User: The target is a bacterial GGDEF domain-containing protein.

Target sequence: MKQELKIIKRENRELKNEIERLKELVTIDFLTQVYNRHAFSHFLKSACKEVKWTAEHMSRRQRREYFSLLLVDIDDFKKFNDKFGHLYGDKILKKVAKFLKGSVREFDIMARWGGEEFVIILQEATLGQAKKRAEIILKNAQKKLPVTFSIGIIESNPRYSATQIFKKVDRALYAAKSRGKNQIIIV

Starting minibinder sequence: MADLAEKRREARRAFRRLLHRKMFEYSRDPDGAPELARVLDLFHRAEDAYSAEEYERLVRELEAI

In silico complex, binder last:
């Protein structure tokens, strides 16, 4: 009885450790083949840490680190799925992911955050540069995709944690949707 | 000062490009879990890197995976 419980407790602990190890290795979204939410959360946390560190230890002329964060949501995706079915919706998600990946540089980070949400870290991009990139994305989407996007944008700030910067950009995205969709709102 | 900042930037871009290539390569490989774990460990170690030399070293380590 006690020996069997001891063995079971050890095996349970080993299984929990293996589950944690496997979770760290799951980094891509199955459907879209871009980074998943879990991987992106680590990248964003690391990017915020780097921005803070260089602000504390480097002069302005030493080129402190900075980035812009885009939160992108497909307008009316639920209505689209309801009308055309989830299989066709999955095709749209794949097309959107490929389109967005082609709209960023190789050292930028793009991930699927949720059902119809994508996130982008534009490395070394000011708010103005990120806005221009997002405007090009919206314009090209009108030519290449049957959907439009609502986009929230924020530039990094050494005082913002990953959680804080995400909450702020999420509010911007909500405002873009509330104001009629197919537009960009900047924090 | 400007040369140093530009060297750092190019080295970091090179590291990030290779990192993402390796991440996708090993994530898609059915036998790639050991290599992916090593790539992820290297990514976390790189969080403390800031000089061009540090990034250049990280690139060489990443190439060896």
């Amino acid at each position: 009885m006690k020996q069997e419980l001891k063995i079971i407790k050890r095996e349970n602990r080993e299984l929990k450790n293996e589950i944690e190890r496997l979770k760290e290795l799951v980094t891509i979204d199955f459907l879209t083949q871009v980074y998943n939410r879990h991987a992106f959360s680590h990248f964003l946390k690391s990017a915020c840490k780097e921005v803070k560190w260089t602000a504390e230890h480097m002069s302005r002329r030493q080129r402190r680190e900075y980035f812009s964060l885009l939160l992108v949501d497909i307008d009316d995706f639920k209505k689209f799925n309801d009308k055309f079915g989830h299989l066709y919706g999955d095709k749209i998600l794949k097309k959107v992911a490929k389109f967005l990946k082609g709209s960023v540089r190789e050292f930028d980070i793009m991930a699927r955050w949720g059902g119809e949400e994508f996130v982008i870290i534009l490395q070394e991009a000011t708010l103005g540069q990120a806005k221009k990139r997002a405007e090009i994305i919206l314009k090209n989407a009108q030519k290449k995709l049957p959907v439009t996007f609502s986009i929230g944008i924020i530039e990094s700030n050494p005082r913002y944690s990953a959680t804080q910067i995400f909450k702020k950009v999420d509010r911007a995205l909500y405002a873009a949707k509330s104001r009629g969709k197919n537009q960009i709102i900047i924090v | 000062m400007a040369d140093l900042a530009e060297k750092r930037r190019e080295a970091r871009r090179a590291f990030r490009r290779l990192l993402h290539r390796k991440m996708f390569e090993y994530s898609r490989d059915p036998d790639g879990a050991p290599e992916l774990a090593r790539v992820l460990d290297l990514f976390h170690r790189a969080e403390d890197a800031y000089s061009a030399e540090e990034y250049e070293r990280l690139v060489r380590e990443l190439e060896a995976i």

Advisor: The structures and effects discussed here are all model predictions, untested by experiment.

User: I'm tempted to drop H20R/L40Y/F43Y from the panel. Would that mean missing a better binder?

Advisor: No, predicted binding declines sharply. In the baseline, binder His20 hydrogen-bonds to target Tyr35 among hydrophobic residues, while binder Leu40 meets target Leu25 and Thr27, and binder Phe43 meets the target's own Phe43. The larger replacements may not fit, but the mutant has no reliable pose to check.

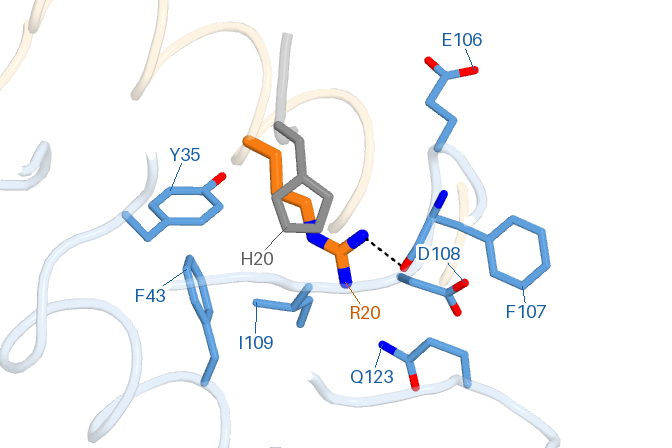
H20R near target Tyr35, Phe43 and Phe107, with the old side chain gray, the new one orange and target residues blue. Here and below, any dashes link polar atoms that lie close in one sampled model; some don't hold up in repeat predictions, and the text doesn't count them.

User: Does R9K/R12E/H44W weaken or strengthen the association?

Advisor: It greatly weakens the modelled association, leaving the pose uncertain. Binder Arg9 originally lies against target Arg63 and Glu124, and binder His44 hardly participates. Binder Arg12 forms salt bridges with target Glu50, Glu65 and Glu124, so a glutamate there would probably be repelled.

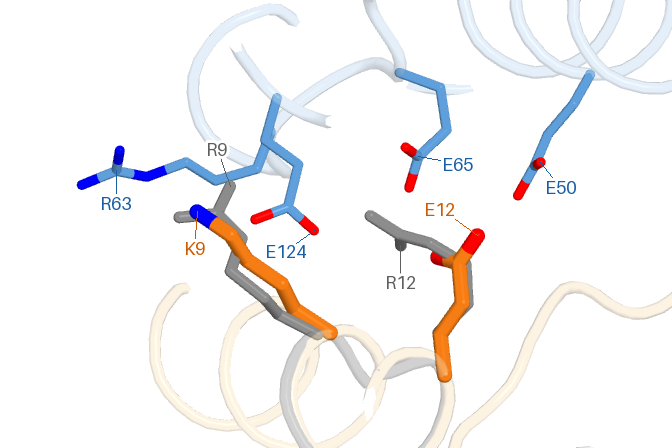
R9K and R12E laid onto the baseline pose, near target Glu50, Arg63, Glu65 and Glu124.

User: Classify F24Y/A37I/F43Q as affinity-enhancing, affinity-reducing or neutral.

Advisor: Strongly affinity-reducing, by prediction. Binder Tyr24 keeps the phenylalanine's contacts and adds a hydrogen bond to target Lys101, and binder Ile37 reaches target Leu25. However, binder Gln43 only grazes target Phe43, and losing that aromatic packing may outweigh the gains.

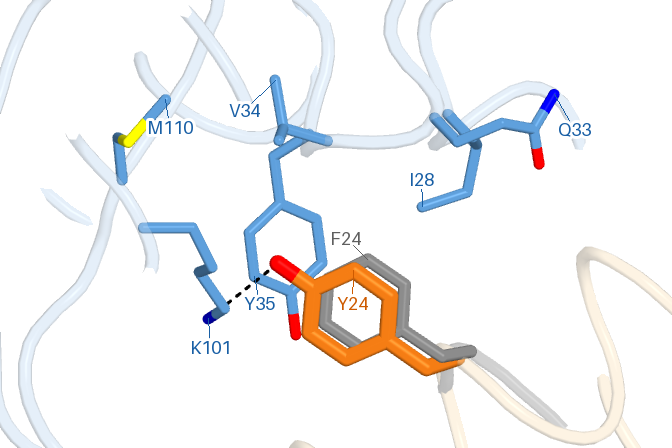
F24Y beside target Ile28, Val34, Tyr35 and Lys101.

User: Does R9A/R13G/A33G lose affinity?

Advisor: Yes, much predicted affinity is lost. Binder Gly13 gives up arginine's contacts with target Phe107 and Glu124, and binder position 9 trades target Arg63 and Glu124 for Arg64. The glycines may also destabilize their helices.

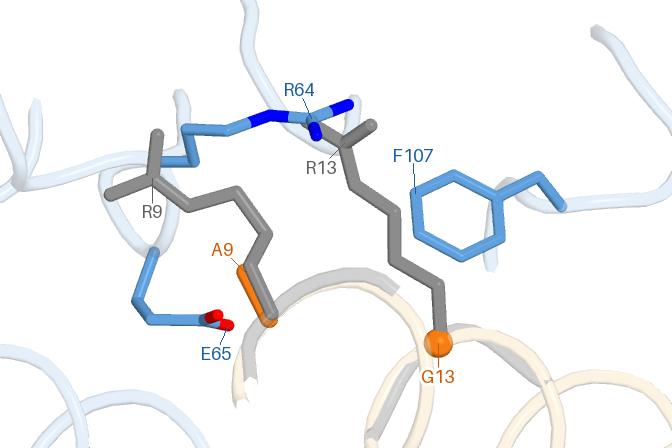
R9A and R13G near target Arg64, Glu65 and Phe107, with the old binder laid onto the new pose.

User: Would dropping R9K/R17P/R28Q mean missing a better binder?

Advisor: No, computed binding falls steeply. Binder Lys9 gains a salt bridge to target Glu65, but binder Gln28 loses a hydrogen bond to target Gln33's backbone. Binder Pro17 loses contact with target Glu106 and, lacking a backbone hydrogen-bond donor, probably distorts the first helix.

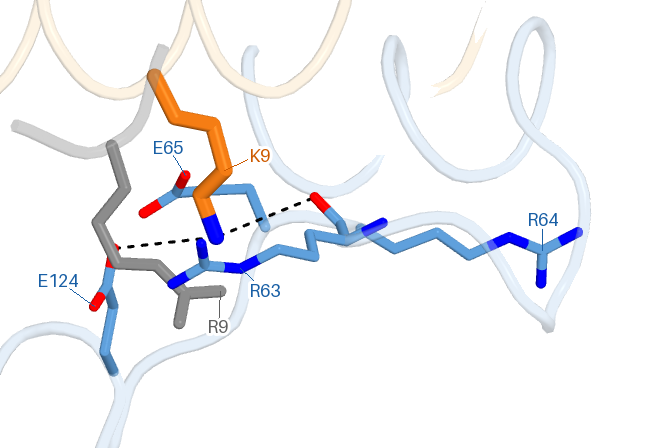
R9K among target Arg63, Arg64, Glu65 and Glu124.

User: Does M23Q/F43T weaken or strengthen the association?

Advisor: It is predicted to weaken it greatly. Binder Gln23 replaces methionine's packing against target Thr27 with a hydrogen bond, while binder Thr43 loses target Phe43 and Ser46. Both edits remove hydrophobic surface, so either could be responsible.

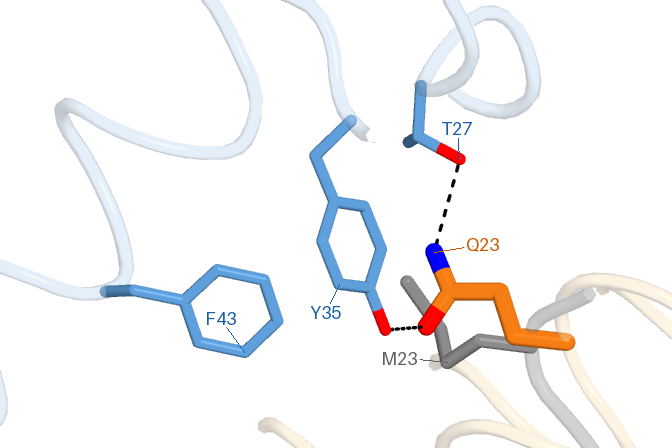
M23Q beside target Thr27, Tyr35 and Phe43.

User: Is R17E/D48E affinity-enhancing, affinity-reducing or neutral?

Advisor: Affinity-reducing, in the model. Binder Arg17 rests against target Glu106 and Phe107, whereas glutamate only brushes the latter. Binder position 48 stays peripheral, so negative charge near target Glu106 seems the likelier cause.

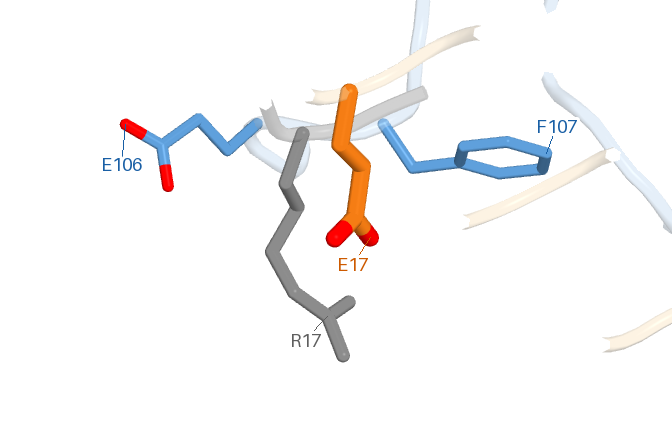
R17E next to target Glu106 and Phe107.

User: Does M23K/F24L/E47D lose affinity?

Advisor: Yes, the predicted loss is large, and the mutant cannot be placed reliably. Binder Met23 and Phe24 normally cover the target patch around Tyr35, which may suit neither a charge nor a smaller side chain. Shortening binder Glu47 could also break its salt bridge to target Lys49.

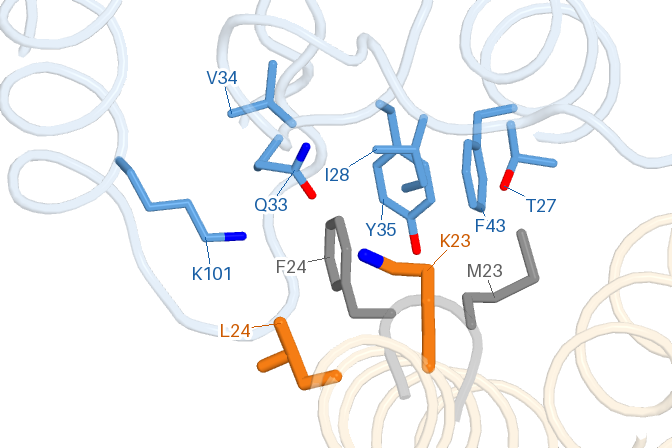
M23K and F24L near target Thr27, Ile28, Val34 and Tyr35.

User: If I drop S27A/Y50R, do I miss a better binder?

Advisor: Yes, keep it; it is predicted to bind better and becomes the baseline. Binder Ala27 loses serine's hydrogen bond to target Thr27 but still meets target Ile28. Binder Arg50 lies against target Trp53, as tyrosine does. Alanine's helix preference or a cation–π interaction might help, though neither edit is isolated.

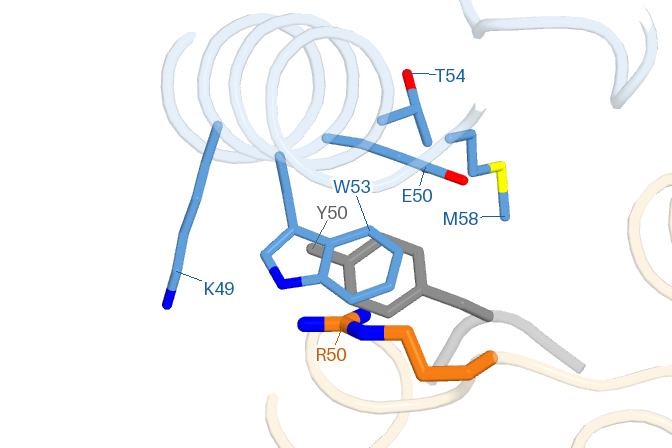
Y50R beside target Lys49, Glu50 and Trp53.

User: Does A37P/L40V weaken or strengthen the association?

Advisor: It weakens the predicted association. Binder position 37 meets target Leu25 before and after, and binder Val40 settles against that residue, which this baseline's Leu40 only grazes. These contacts don't explain the decline; proline may disturb the second helix.

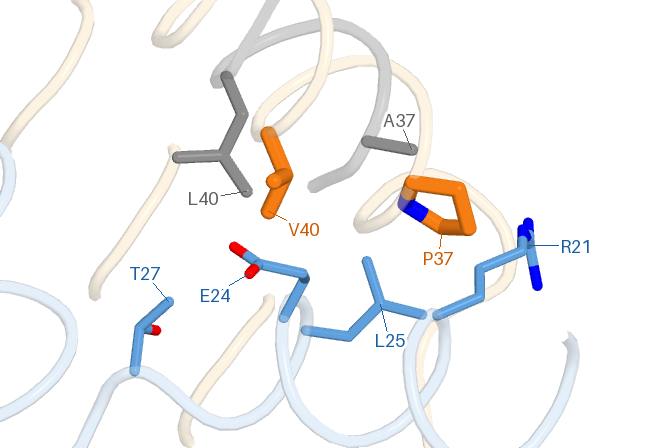
L40V and A37P near target Glu24, Leu25 and Thr27.

User: How would you classify the effect of F24P/F43M on affinity?

Advisor: Strongly affinity-reducing in the predictions, with no dependable pose. The binder loses the rings that cover target Ile28, Val34, Tyr35 and Phe43, and proline probably disrupts the first helix too.

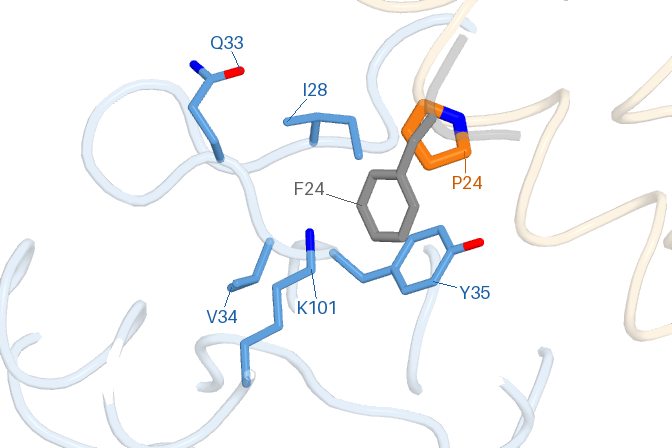
F24P near target Ile28, Val34 and Tyr35.

User: Does R12H/R16N/L36M lose affinity?

Advisor: Yes, computed affinity drops. Binder His12 touches target Glu50 without arginine's salt bridges, and binder Asn16 loses target Glu50, Phe107 and Gln123. Binder Met36 adds contact with target Thr27, apparently too little to compensate.

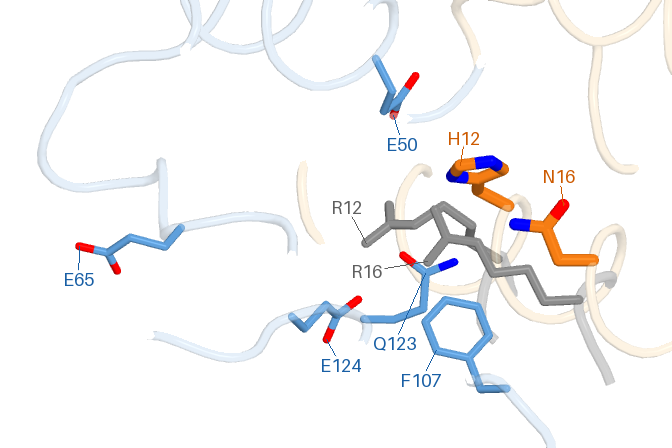
R12H and R16N near target Glu50, Glu65, Phe107 and Glu124.

User: I'm tempted to drop R13V/R17E/A37I. Would I miss a better binder?

Advisor: No, predicted binding declines. Binder Val13 retains target Phe107 but loses the salt bridge to target Glu124, and binder Glu17 sits near the like charge of target Glu106. Binder Ile37 still meets target Leu25, so poorer charge matching is a plausible cause.

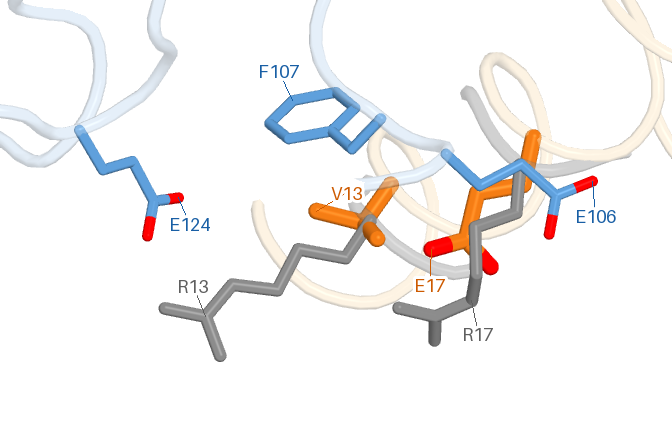
R17E and R13V beside target Glu106, Phe107 and Glu124.

User: Does R12A/R16N weaken or strengthen the association?

Advisor: It greatly weakens it in the model. Binder Ala12 scarcely reaches target Glu50, and binder Asn16 has no stable partner. Removing both arginines' salt bridges probably leaves the target's acidic cluster poorly complemented.

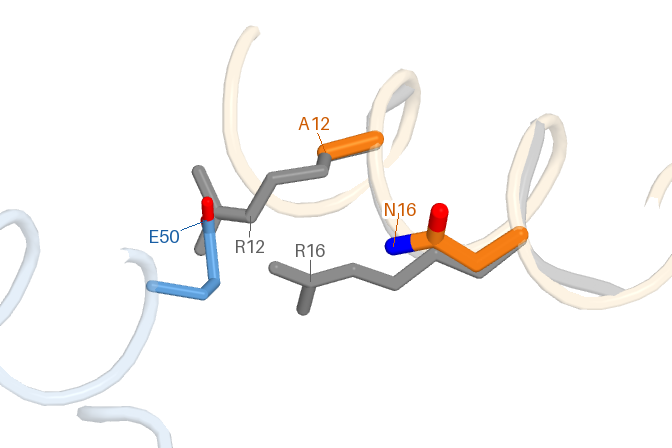
R16N and R12A near target Glu50, with the old binder laid onto the new pose.

User: Classify R16F/R17A/A33I as affinity-enhancing, affinity-reducing or neutral.

Advisor: Affinity-enhancing, by prediction, so these edits join the baseline. Binder Phe16 gives up the salt bridge to target Glu50 and rests against target Phe43 and Phe107. Binder Ala17 keeps only target Glu106, and binder Ile33 skims target Leu22 and Leu25. Aromatic packing, which asparagine cannot offer, may explain the gain, although the edits aren't separated.

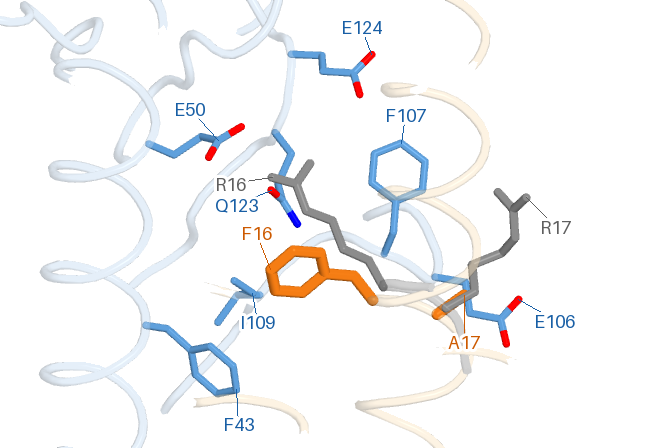
R16F and R17A among target Phe43, Glu50, Glu106 and Phe107.

User: Does Y26H/E47N lose affinity?

Advisor: No, predicted affinity is about the same, and the baseline stays. Binder position 26 has no lasting target contact either way, while binder Asn47 exchanges packing against target Ser46 for a hydrogen bond.

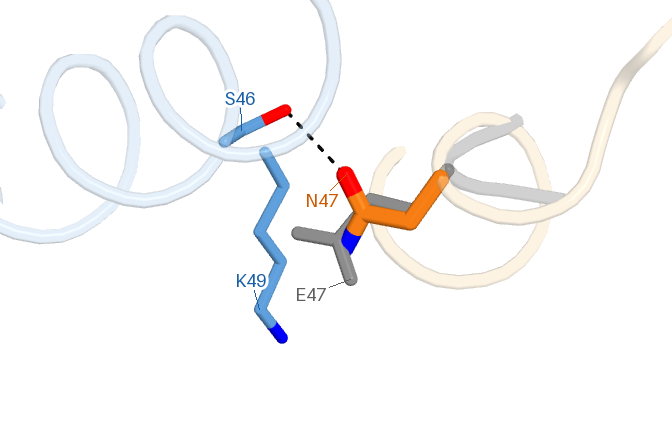
E47N beside target Ser46 and Lys49.

User: Would dropping R12Q/L36I mean missing a better binder?

Advisor: No, binding is expected to decline. In this baseline, binder Arg12 pairs with target Glu50 and hydrogen-bonds to target Gln123; glutamine does neither. Binder Ile36 keeps contact with target Leu25, which points toward the lost charge as the cause.

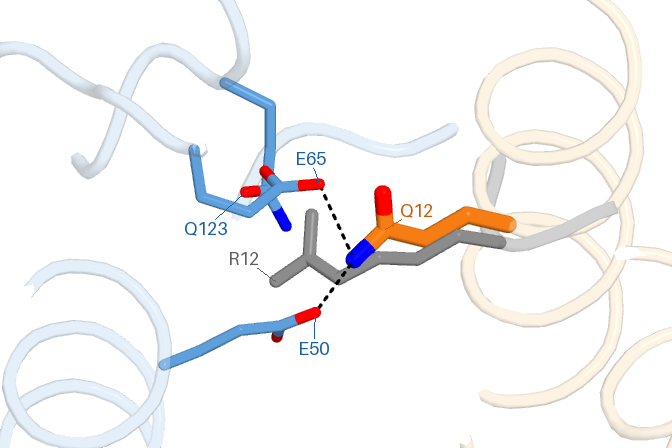
R12Q near target Glu50, Glu65 and Gln123.

User: Does E10Q/E47N/A64K weaken or strengthen the association?

Advisor: Neither, appreciably, in the predictions, so the baseline is unchanged. Binder Asn47 again hydrogen-bonds to target Ser46, and binder positions 10 and 64 make no consistent contact before or after.

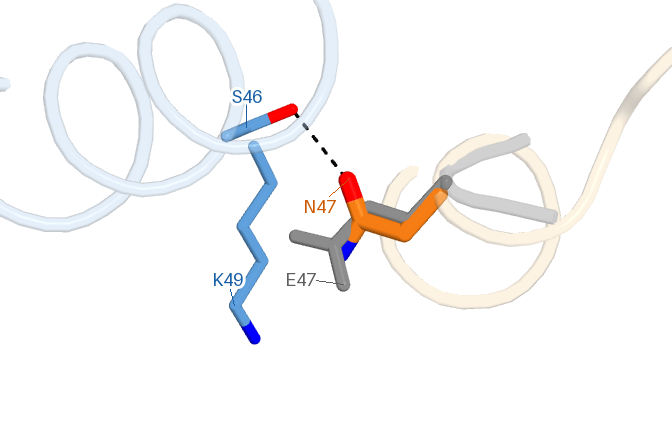
E47N with target Ser46 and Lys49.

User: Which design is best overall, and what does this target want from a binder?

Advisor: The best carries R16F, R17A, S27A, A33I and Y50R, and is predicted to bind far better than the start.

Final sequence: MADLAEKRREARRAFFALLHRKMFEYARDPDGIPELARVLDLFHRAEDARSAEEYERLVRELEAI

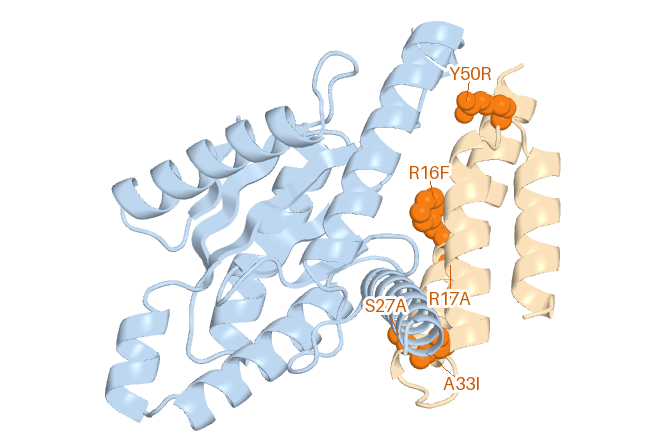
The final complex, with the target pale blue, the binder pale orange and side chains that differ from the start as orange spheres.

The predictions favor a largely aromatic core: binder Phe16, His20, Met23, Phe24 and Phe43 covering target Ile28, Val34, Tyr35, Phe43 and Phe107, with the histidine also supplying hydrogen bonds. Beside it they favor positive charge, with binder Arg8, Arg12, Arg13 and Arg21 facing target Glu50, Glu65, Glu124 and Glu106. At the edges, binder Leu36 and Leu40 cover target Leu25, binder Ala27 meets target Ile28, binder Arg28 bonds to target Gln33, and binder Arg50 lies against target Trp53.

They disfavor proline or glycine within the contacting helices, acidic residues at binder positions 12 and 17, and replacing binder Arg12, Phe24 or Phe43. Every mutant combines edits, so these preferences for individual positions remain inferences.